Biochemist: The target is pyrimidine/purine nucleoside phosphorylase from Prochlorococcus marinus: MIQKKTLGVMLEGGYEFKTASRKLMQIHSGKLNVKIEGDQDWTFITEGMDFNVPKNSSFCLEVLELVNYTCSYFDD

The starting nanobody, numbered sequentially along its chain, is: EVQLVESGGGLVRAGGSLRLSCAASLRASEFDISQMGWFRQDPGKEREFVAAIDWFDGSTSYPDSVKGRFTISKDNARNAVYLQMNNLKPEDTAVYYCAVGWSSGLVPSNFDYWGQGTQVTVSS

Predicted structure:
């Protein structure tokens, strides 16, 4: 069940996120590489793509081109 | 009107620690903020993202430059956010600003109100 949905922007650079609730990240513009906790390799994401991050987890981003995104929060 | 008051800055030697605090004067009708965060700025440069915490679920985010060294936390009862800064480096020297926003995102324009800043100086 979706509890919240937000719009956001990230500049080029590296980031670390720690999730509480499960998140769906939908990329509307820009380019990034993502590595979710437990993955061996980075995955390239660009506009029109998305990725899901489990609750109580973490993920790293390498933002290659300024990203506009939607973040959806799930209670499950 | 939202007012933000930072504290905890100062002079510390490299390898040391500081804990910044920021209290927000929020009315009950303003409790639906999206996030609070910290930025830092050197003279003549743009404000750099340092840390943010989601006010809804407590999720956190950091740039690679501070990951593993800085930890953001919140106290909802006091409308406060804290930044624990460990293993400080001379490169961390800057004015640190607390900020609050009703939107998501990690650029300065995503934050609606800012504090006056607190100086952190890290000596070698």
């Amino acid at each position: 069940m979706i509890q919240k949905k937000t719009l956001g922007v990230m500049l080029e650079g590296g980031y670390e996120f720690k999730t509480a609730s499960r998140k769906l990240m939908q990329i509307h513009s820009g380019k990034l590489n993502v590595k979710i906790e437990g993955d061996q390799d980075w995955t390239f994401i660009t506009e029109g793509m998305d990725f899901n991050v489990p609750k109580n987890s973490s993920f790293c981003l390498e933002v290659l081109e300024l990203v506009n995104y939607t973040c959806s929060y799930f209670d499950d | 009107e939202v007012q933000l008051v930072e504290s905890g800055g100062g002079l510390v030697r490299a390898g040391g620690s500081l804990r910044l605090s920021c209290a927000a004067s929020l009315r009950a009708s303003e409790f639906d903020i999206s996030q609070m965060g910290w930025f830092r700025q050197d003279p003549g440069k743009e404000r750099e993202f340092v840390a943010a915490i989601d006010w809804f679920d407590g999720s956190t985010s950091y740039p690679d430059s501070v990951k593993g060294r800085f930890t953001i936390s919140k106290d909802n009862a006091r409308n406060a956010v804290y930044l624990q800064m460990n293993n400080l480096k001379p490169e961390d020297t800057a004015v640190y600003y607390c900020a609050v926003g009703w939107s998501s995102g990690l650029v300065p324009s995503n934050f609606d109100y800012w504090g006056q800043g607190t100086q952190v100086t890290v000596s070698s």

Structural biologist: Every structure and binding outcome here comes from computation rather than measurement.

Biochemist: The first round mutates the binder's CDR1, S to Y at position 34. Is that better, worse or the same for binding?

Structural biologist: Worse, by prediction, so the starting design remains the parent. S34 only grazes the target's K4 and T6, and with tyrosine there the complex can't be modelled with confidence. The ring may be too bulky for that spot.

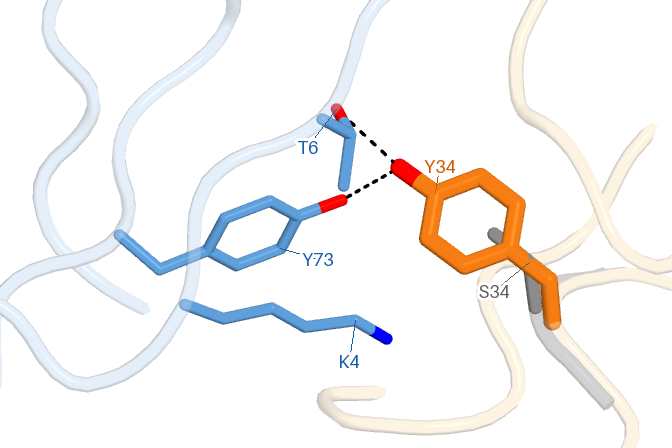
S to Y at position 34 near the target's K4, T6 and Y73, with the old side chain gray, the new one orange and target residues blue. Here and below, any dashes link polar atoms that lie close in one sampled model; the description keeps to bonds found in a majority of the models.

Biochemist: Tell me whether G to L at position 105, in CDR3, affects binding.

Structural biologist: It seems to: predicted binding weakens sharply, and the parent stays. G105 lies lightly against the target's L7, G8, V9 and Y69, while the leucine variant has no dependable pose. Glycine probably lets the loop approach the target's strand more closely than a side chain would allow.

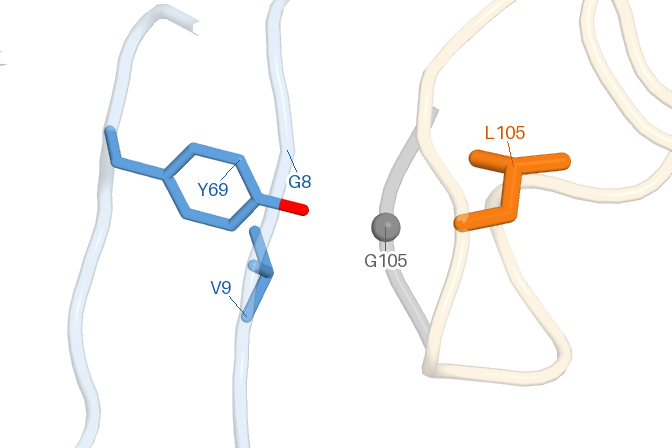
G to L at position 105, beside the target's G8, V9 and Y69.

Biochemist: What would you anticipate from D to S at position 57 with S to T at position 59, both in CDR2?

Structural biologist: A steep decline in predicted binding, so neither is kept. In the parent, D57 forms a salt bridge with the target's K23, hydrogen bonds to S21 and rests against A20 and Y73. The binder's S59 hydrogen bonds to K23 and the A20 backbone. The variant can't be placed reliably. Losing the charge or adding a methyl group could each upset this polar network.

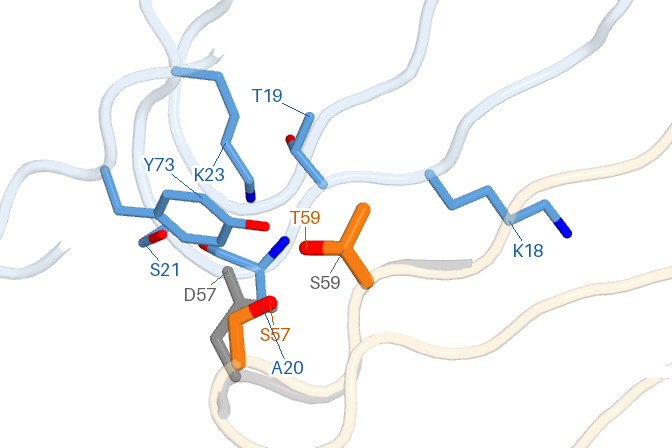
D to S at position 57 and S to T at position 59, overlaid on the parent's pose near the target's A20, S21, K23 and Y73.

Biochemist: Which way does affinity shift with S to L at position 59 and G to M at position 105?

Structural biologist: Downward; predicted affinity drops a long way, and the parent stands. Again no trustworthy pose emerges. Leucine lacks the hydroxyl that S59 offers the target's A20 and K23, and methionine adds bulk where glycine lies along the strand. Either could be responsible.

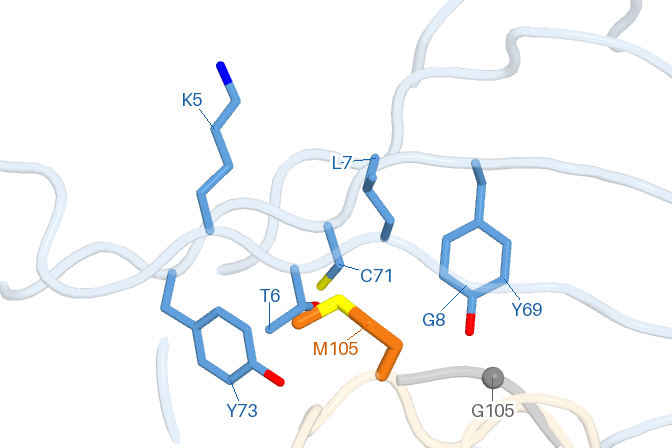
G to M at position 105, overlaid on the parent's pose near the target's L7, G8 and Y69.

Biochemist: Take S to E at position 109 and N to D at position 110, in CDR3. Better, worse or the same?

Structural biologist: Better in the predictions, and this becomes the parent. Position 109 has no lasting contact before or after. N110 only brushes the target's V9, whereas D110 hydrogen bonds to its backbone, a natural role for a carboxylate. The binder's S34 also gains a hydrogen bond to the target's K4, although its D64 now sits near a like charge, the target's E62. The D110 bond is a plausible contributor, but the two mutations share the credit.

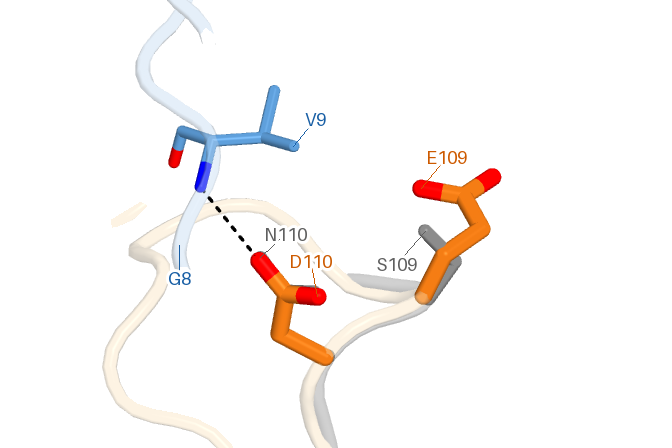
S to E at position 109 and N to D at position 110, with the target's G8 and V9.

Biochemist: Does F to H at position 56, in CDR2, affect binding?

Structural biologist: It doesn't appear to in the model, so the parent keeps phenylalanine. F56 rests against the target's Q3 and K4, while histidine only skims K4. That packing seems dispensable, at least when another flat ring takes its place.

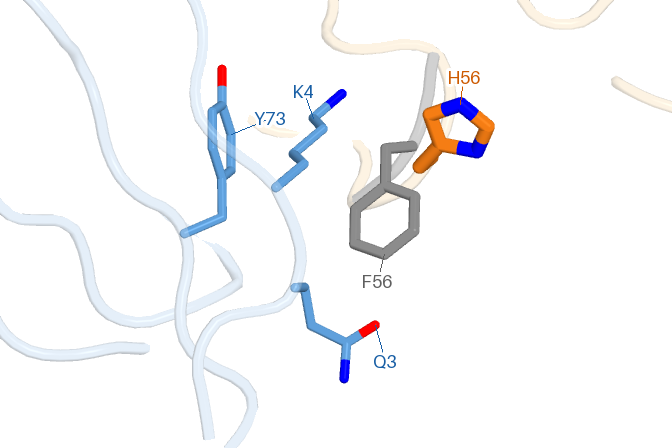
F to H at position 56, near the target's Q3, K4 and Y73.

Biochemist: What do you expect from S to P at position 104, in CDR3, together with D to N at position 110?

Structural biologist: A decline in modelled binding, so the parent is unchanged. S104 hydrogen bonds to the target's T6, L7 and Y69, using both hydroxyl and backbone. Proline has neither a hydroxyl nor a backbone NH, and simply leans on T6 and L7. N110 gives up the bond to the target's V9. The binder's S34 and D54 also lose their polar links to the target's K4, and its L106 slips off M10. Both mutations remove hydrogen bonds, so either may contribute.

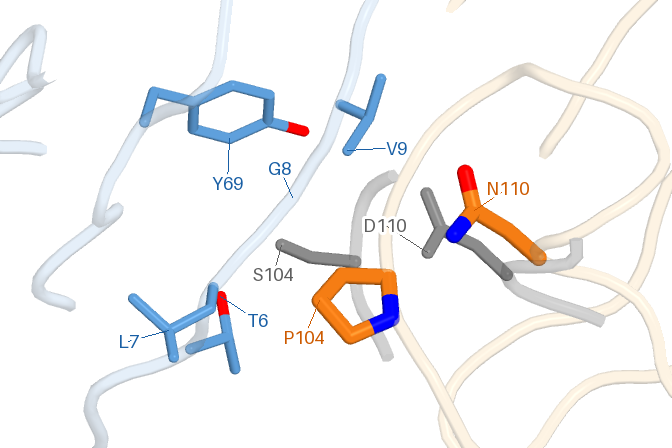
S to P at position 104 and D to N at position 110, along the target's T6, L7, V9 and Y69.

Biochemist: And in which direction does S to Q at position 104, alone, move affinity?

Structural biologist: Downward; computed affinity falls, and serine stays. Glutamine still touches the target's T6 and keeps the backbone bond to Y69, but the hydrogen bonds to T6 and L7 disappear. So do the links from the binder's S34 and D54 to the target's K4. Polarity alone seems insufficient: the site probably needs a short side chain that bonds close to the main chain.

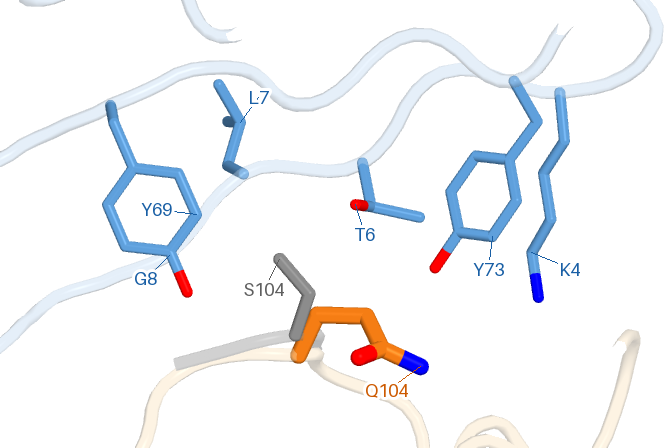
S to Q at position 104, with the target's K4, T6, L7 and Y69.

Biochemist: Is D to L at position 54 with S to K at position 61, both in CDR2, better, worse or the same?

Structural biologist: Far worse, as predicted, and both are discarded. D54 makes a salt bridge with the target's K4, and both hydrogen bonds to and packs against Y73. S61 sits against the target's F17. The variant has no convincing pose. Leucine can't supply those polar bonds, and lysine may crowd F17, but their effects can't be separated.

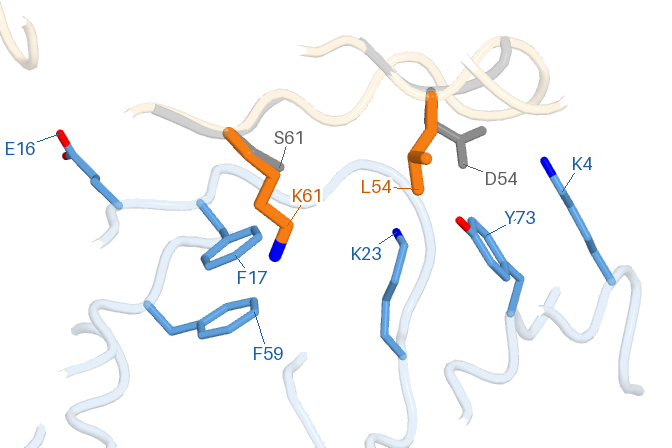
D to L at position 54 and S to K at position 61, overlaid on the parent's pose near the target's K4, F17 and Y73.

Biochemist: Does D to S at position 57 affect binding when paired with T to S at position 60?

Structural biologist: It seems to: modelled binding weakens greatly, so the parent holds. The variant's placement is uncertain. T60 bonds to the target's K18 backbone to backbone, which serine could in principle also do. That makes D57's lost charge, opposite the target's K23, the likelier cause, though it isn't tested alone.

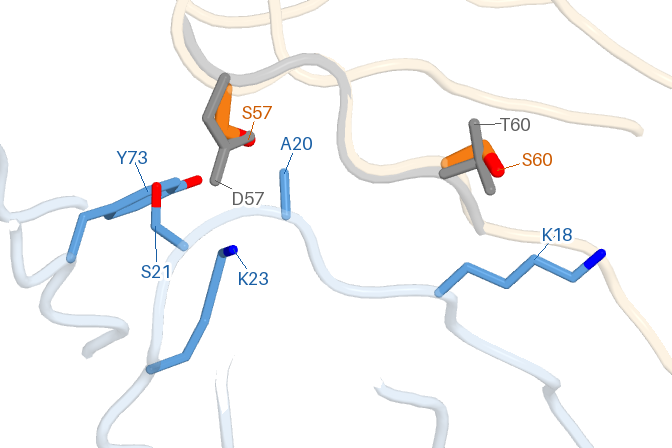
D to S at position 57 and T to S at position 60, overlaid on the parent's pose near the target's K18, S21 and K23.

Biochemist: What outcome would you anticipate for S to G at position 103, in CDR3?

Structural biologist: A large predicted improvement, making this the new parent. S103 just reaches the target's L7, and glycine makes only glancing contact with T6 and L7. The binder's S104 even loses its packing against T6. The contacts don't explain the gain.

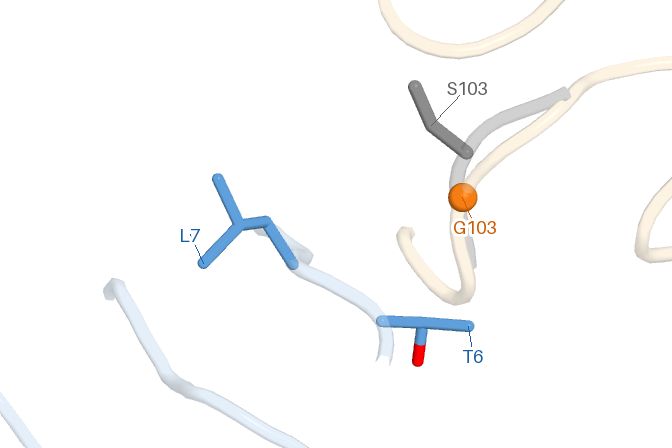
S to G at position 103, beside the target's T6 and L7.

Biochemist: Predict the direction for F to I at position 56 with L to V at position 106, in CDR3.

Structural biologist: Downward; affinity likely drops a great deal, and neither is carried forward. Isoleucine loses F56's packing on the target's Q3 and hardly reaches K4. L106 lies against the target's M10, Y15 and F17; the shorter valine keeps the backbone bond to V9 but misses F17. The binder's S104 regains its packing on T6. Since histidine at 56 sheds similar contacts harmlessly, I suspect the lost F17 contact or the branched shapes of the new residues.

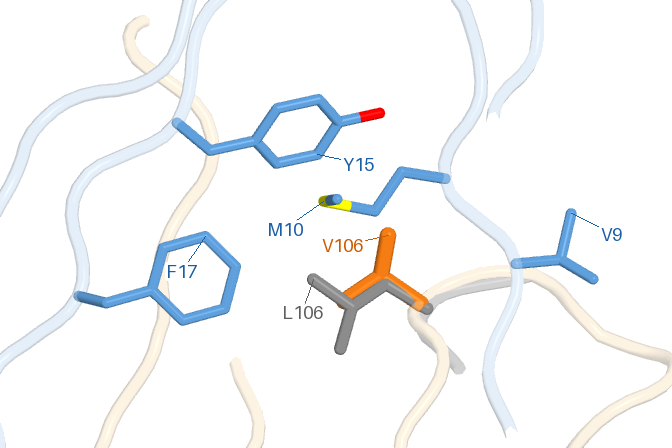
L to V at position 106, with the target's V9, M10, Y15 and F17.

Biochemist: How does I to D at position 33, in CDR1, compare with the parent?

Structural biologist: Better, according to the prediction, and it takes over as parent. I33 has no persistent contact, whereas D33 hydrogen bonds through its backbone to the target's K4, and the neighboring S34 gives up its bonds to that lysine. This trade doesn't obviously explain the gain, but a negative charge near K4 may help.

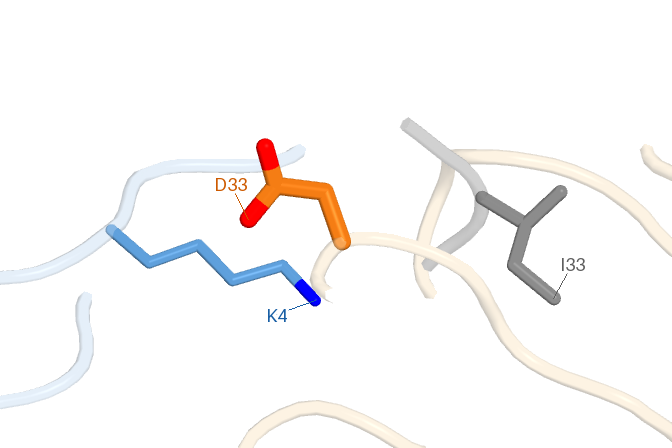
I to D at position 33 near the target's K4, with the old binder overlaid on the new pose.

Biochemist: Tell me whether S to R at position 59 affects binding.

Structural biologist: It seems to: computed binding is much weaker, so serine remains. S59 bonds to the target's A20 and K23, while the arginine variant yields no credible pose. A long, positive side chain probably fits poorly beside that lysine. Threonine and leucine also fare badly here, albeit alongside other mutations, which suggests a tight site suited to serine.

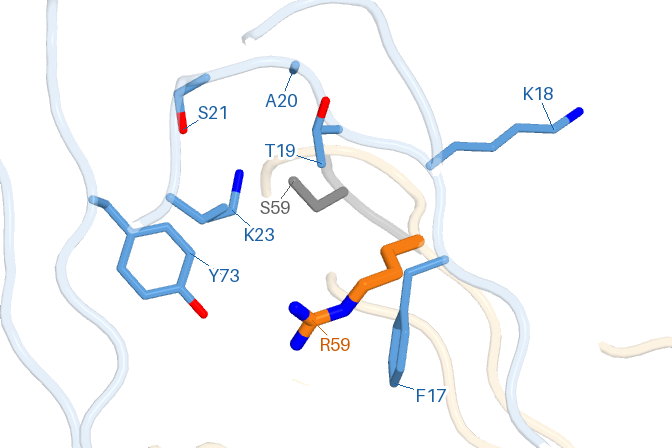
S to R at position 59, near the target's A20, S21 and K23.

Biochemist: What would you expect from L to G at position 106?

Structural biologist: A decline in predicted binding, and leucine is retained. Glycine preserves the backbone bond to the target's V9 but loses all packing on M10, Y15 and F17. The binder's P63 picks up contact with Y15, while its F56 and D57 lose packing on the target's Y73 and S21, respectively. Leucine's cover of that hydrophobic patch evidently matters. The drop is smaller than for the pair containing valine, so the lost F17 contact probably doesn't explain that result alone.

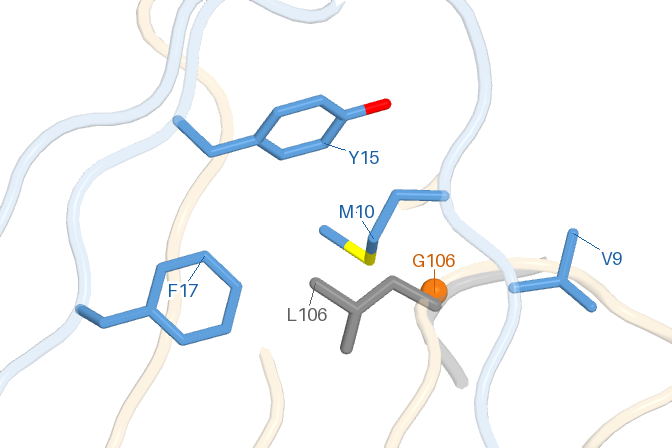
L to G at position 106, facing the target's V9, M10, Y15 and F17.

Biochemist: Which way does affinity go with W to I at position 55, in CDR2, and G back to S at position 103?

Structural biologist: Upward; predicted affinity rises, and both are carried forward. Neither residue at 55 holds a contact with the target, and both residues at 103 only brush its T6 and L7, so the contacts offer no explanation. Glycine's earlier advantage makes the isoleucine a tempting candidate, but the effect of 103 may depend on its surroundings, and neither mutation is isolated here.

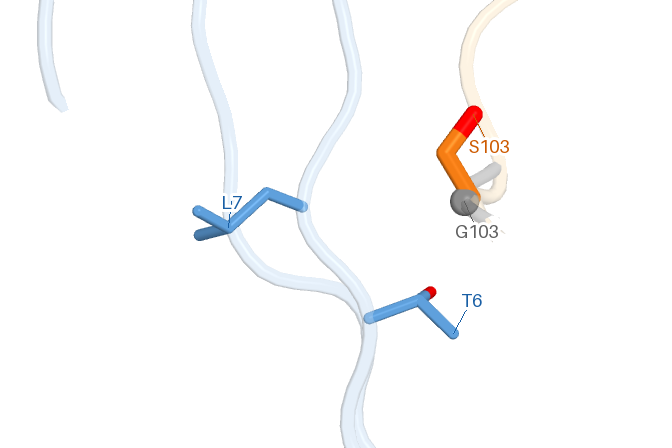
G to S at position 103, next to the target's T6 and L7.

Biochemist: Which design comes out best overall?

Structural biologist: That last one, which has a confidently modelled interface and is predicted to bind far better than the start. It carries D33, I55, E109 and D110, with serine restored at 103: EVQLVESGGGLVRAGGSLRLSCAASLRASEFDDSQMGWFRQDPGKEREFVAAIDIFDGSTSYPDSVKGRFTISKDNARNAVYLQMNNLKPEDTAVYYCAVGWSSGLVPEDFDYWGQGTQVTVSS

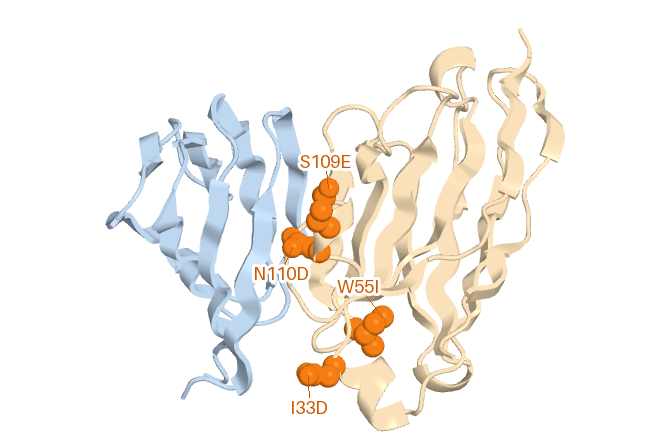
The whole final complex, with the target pale blue, the binder pale orange and side chains that differ from the start as orange spheres.

Biochemist: So what does this target want from a binder?

Structural biologist: The predictions favor backbone pairing along two stretches of its strands. The binder's S104 and L106 pair with the target's L7 and V9, while its T60, Y62 and D64 pair with K18, E16 and G14. Around that pairing, they favor a short hydroxyl at 104, glycine at 105 and aspartate at 110, reaching the V9 backbone. Leucine at 106 covers the target's M10, Y15 and F17, supported by the binder's F49 and V107.

They also favor acids opposite the target's lysines. The binder's D54 and, in the final design, D33 form salt bridges with K4, while its D57 and a small, polar S59 engage K23. Position 56 accepts either phenylalanine or histidine.

They disfavor bulk at binder positions 34, 59 and 105, a longer side chain at 104 and a trimmed one at 106. Removing the acids at 54 or 57 also looks risky, though that evidence comes only from paired mutations.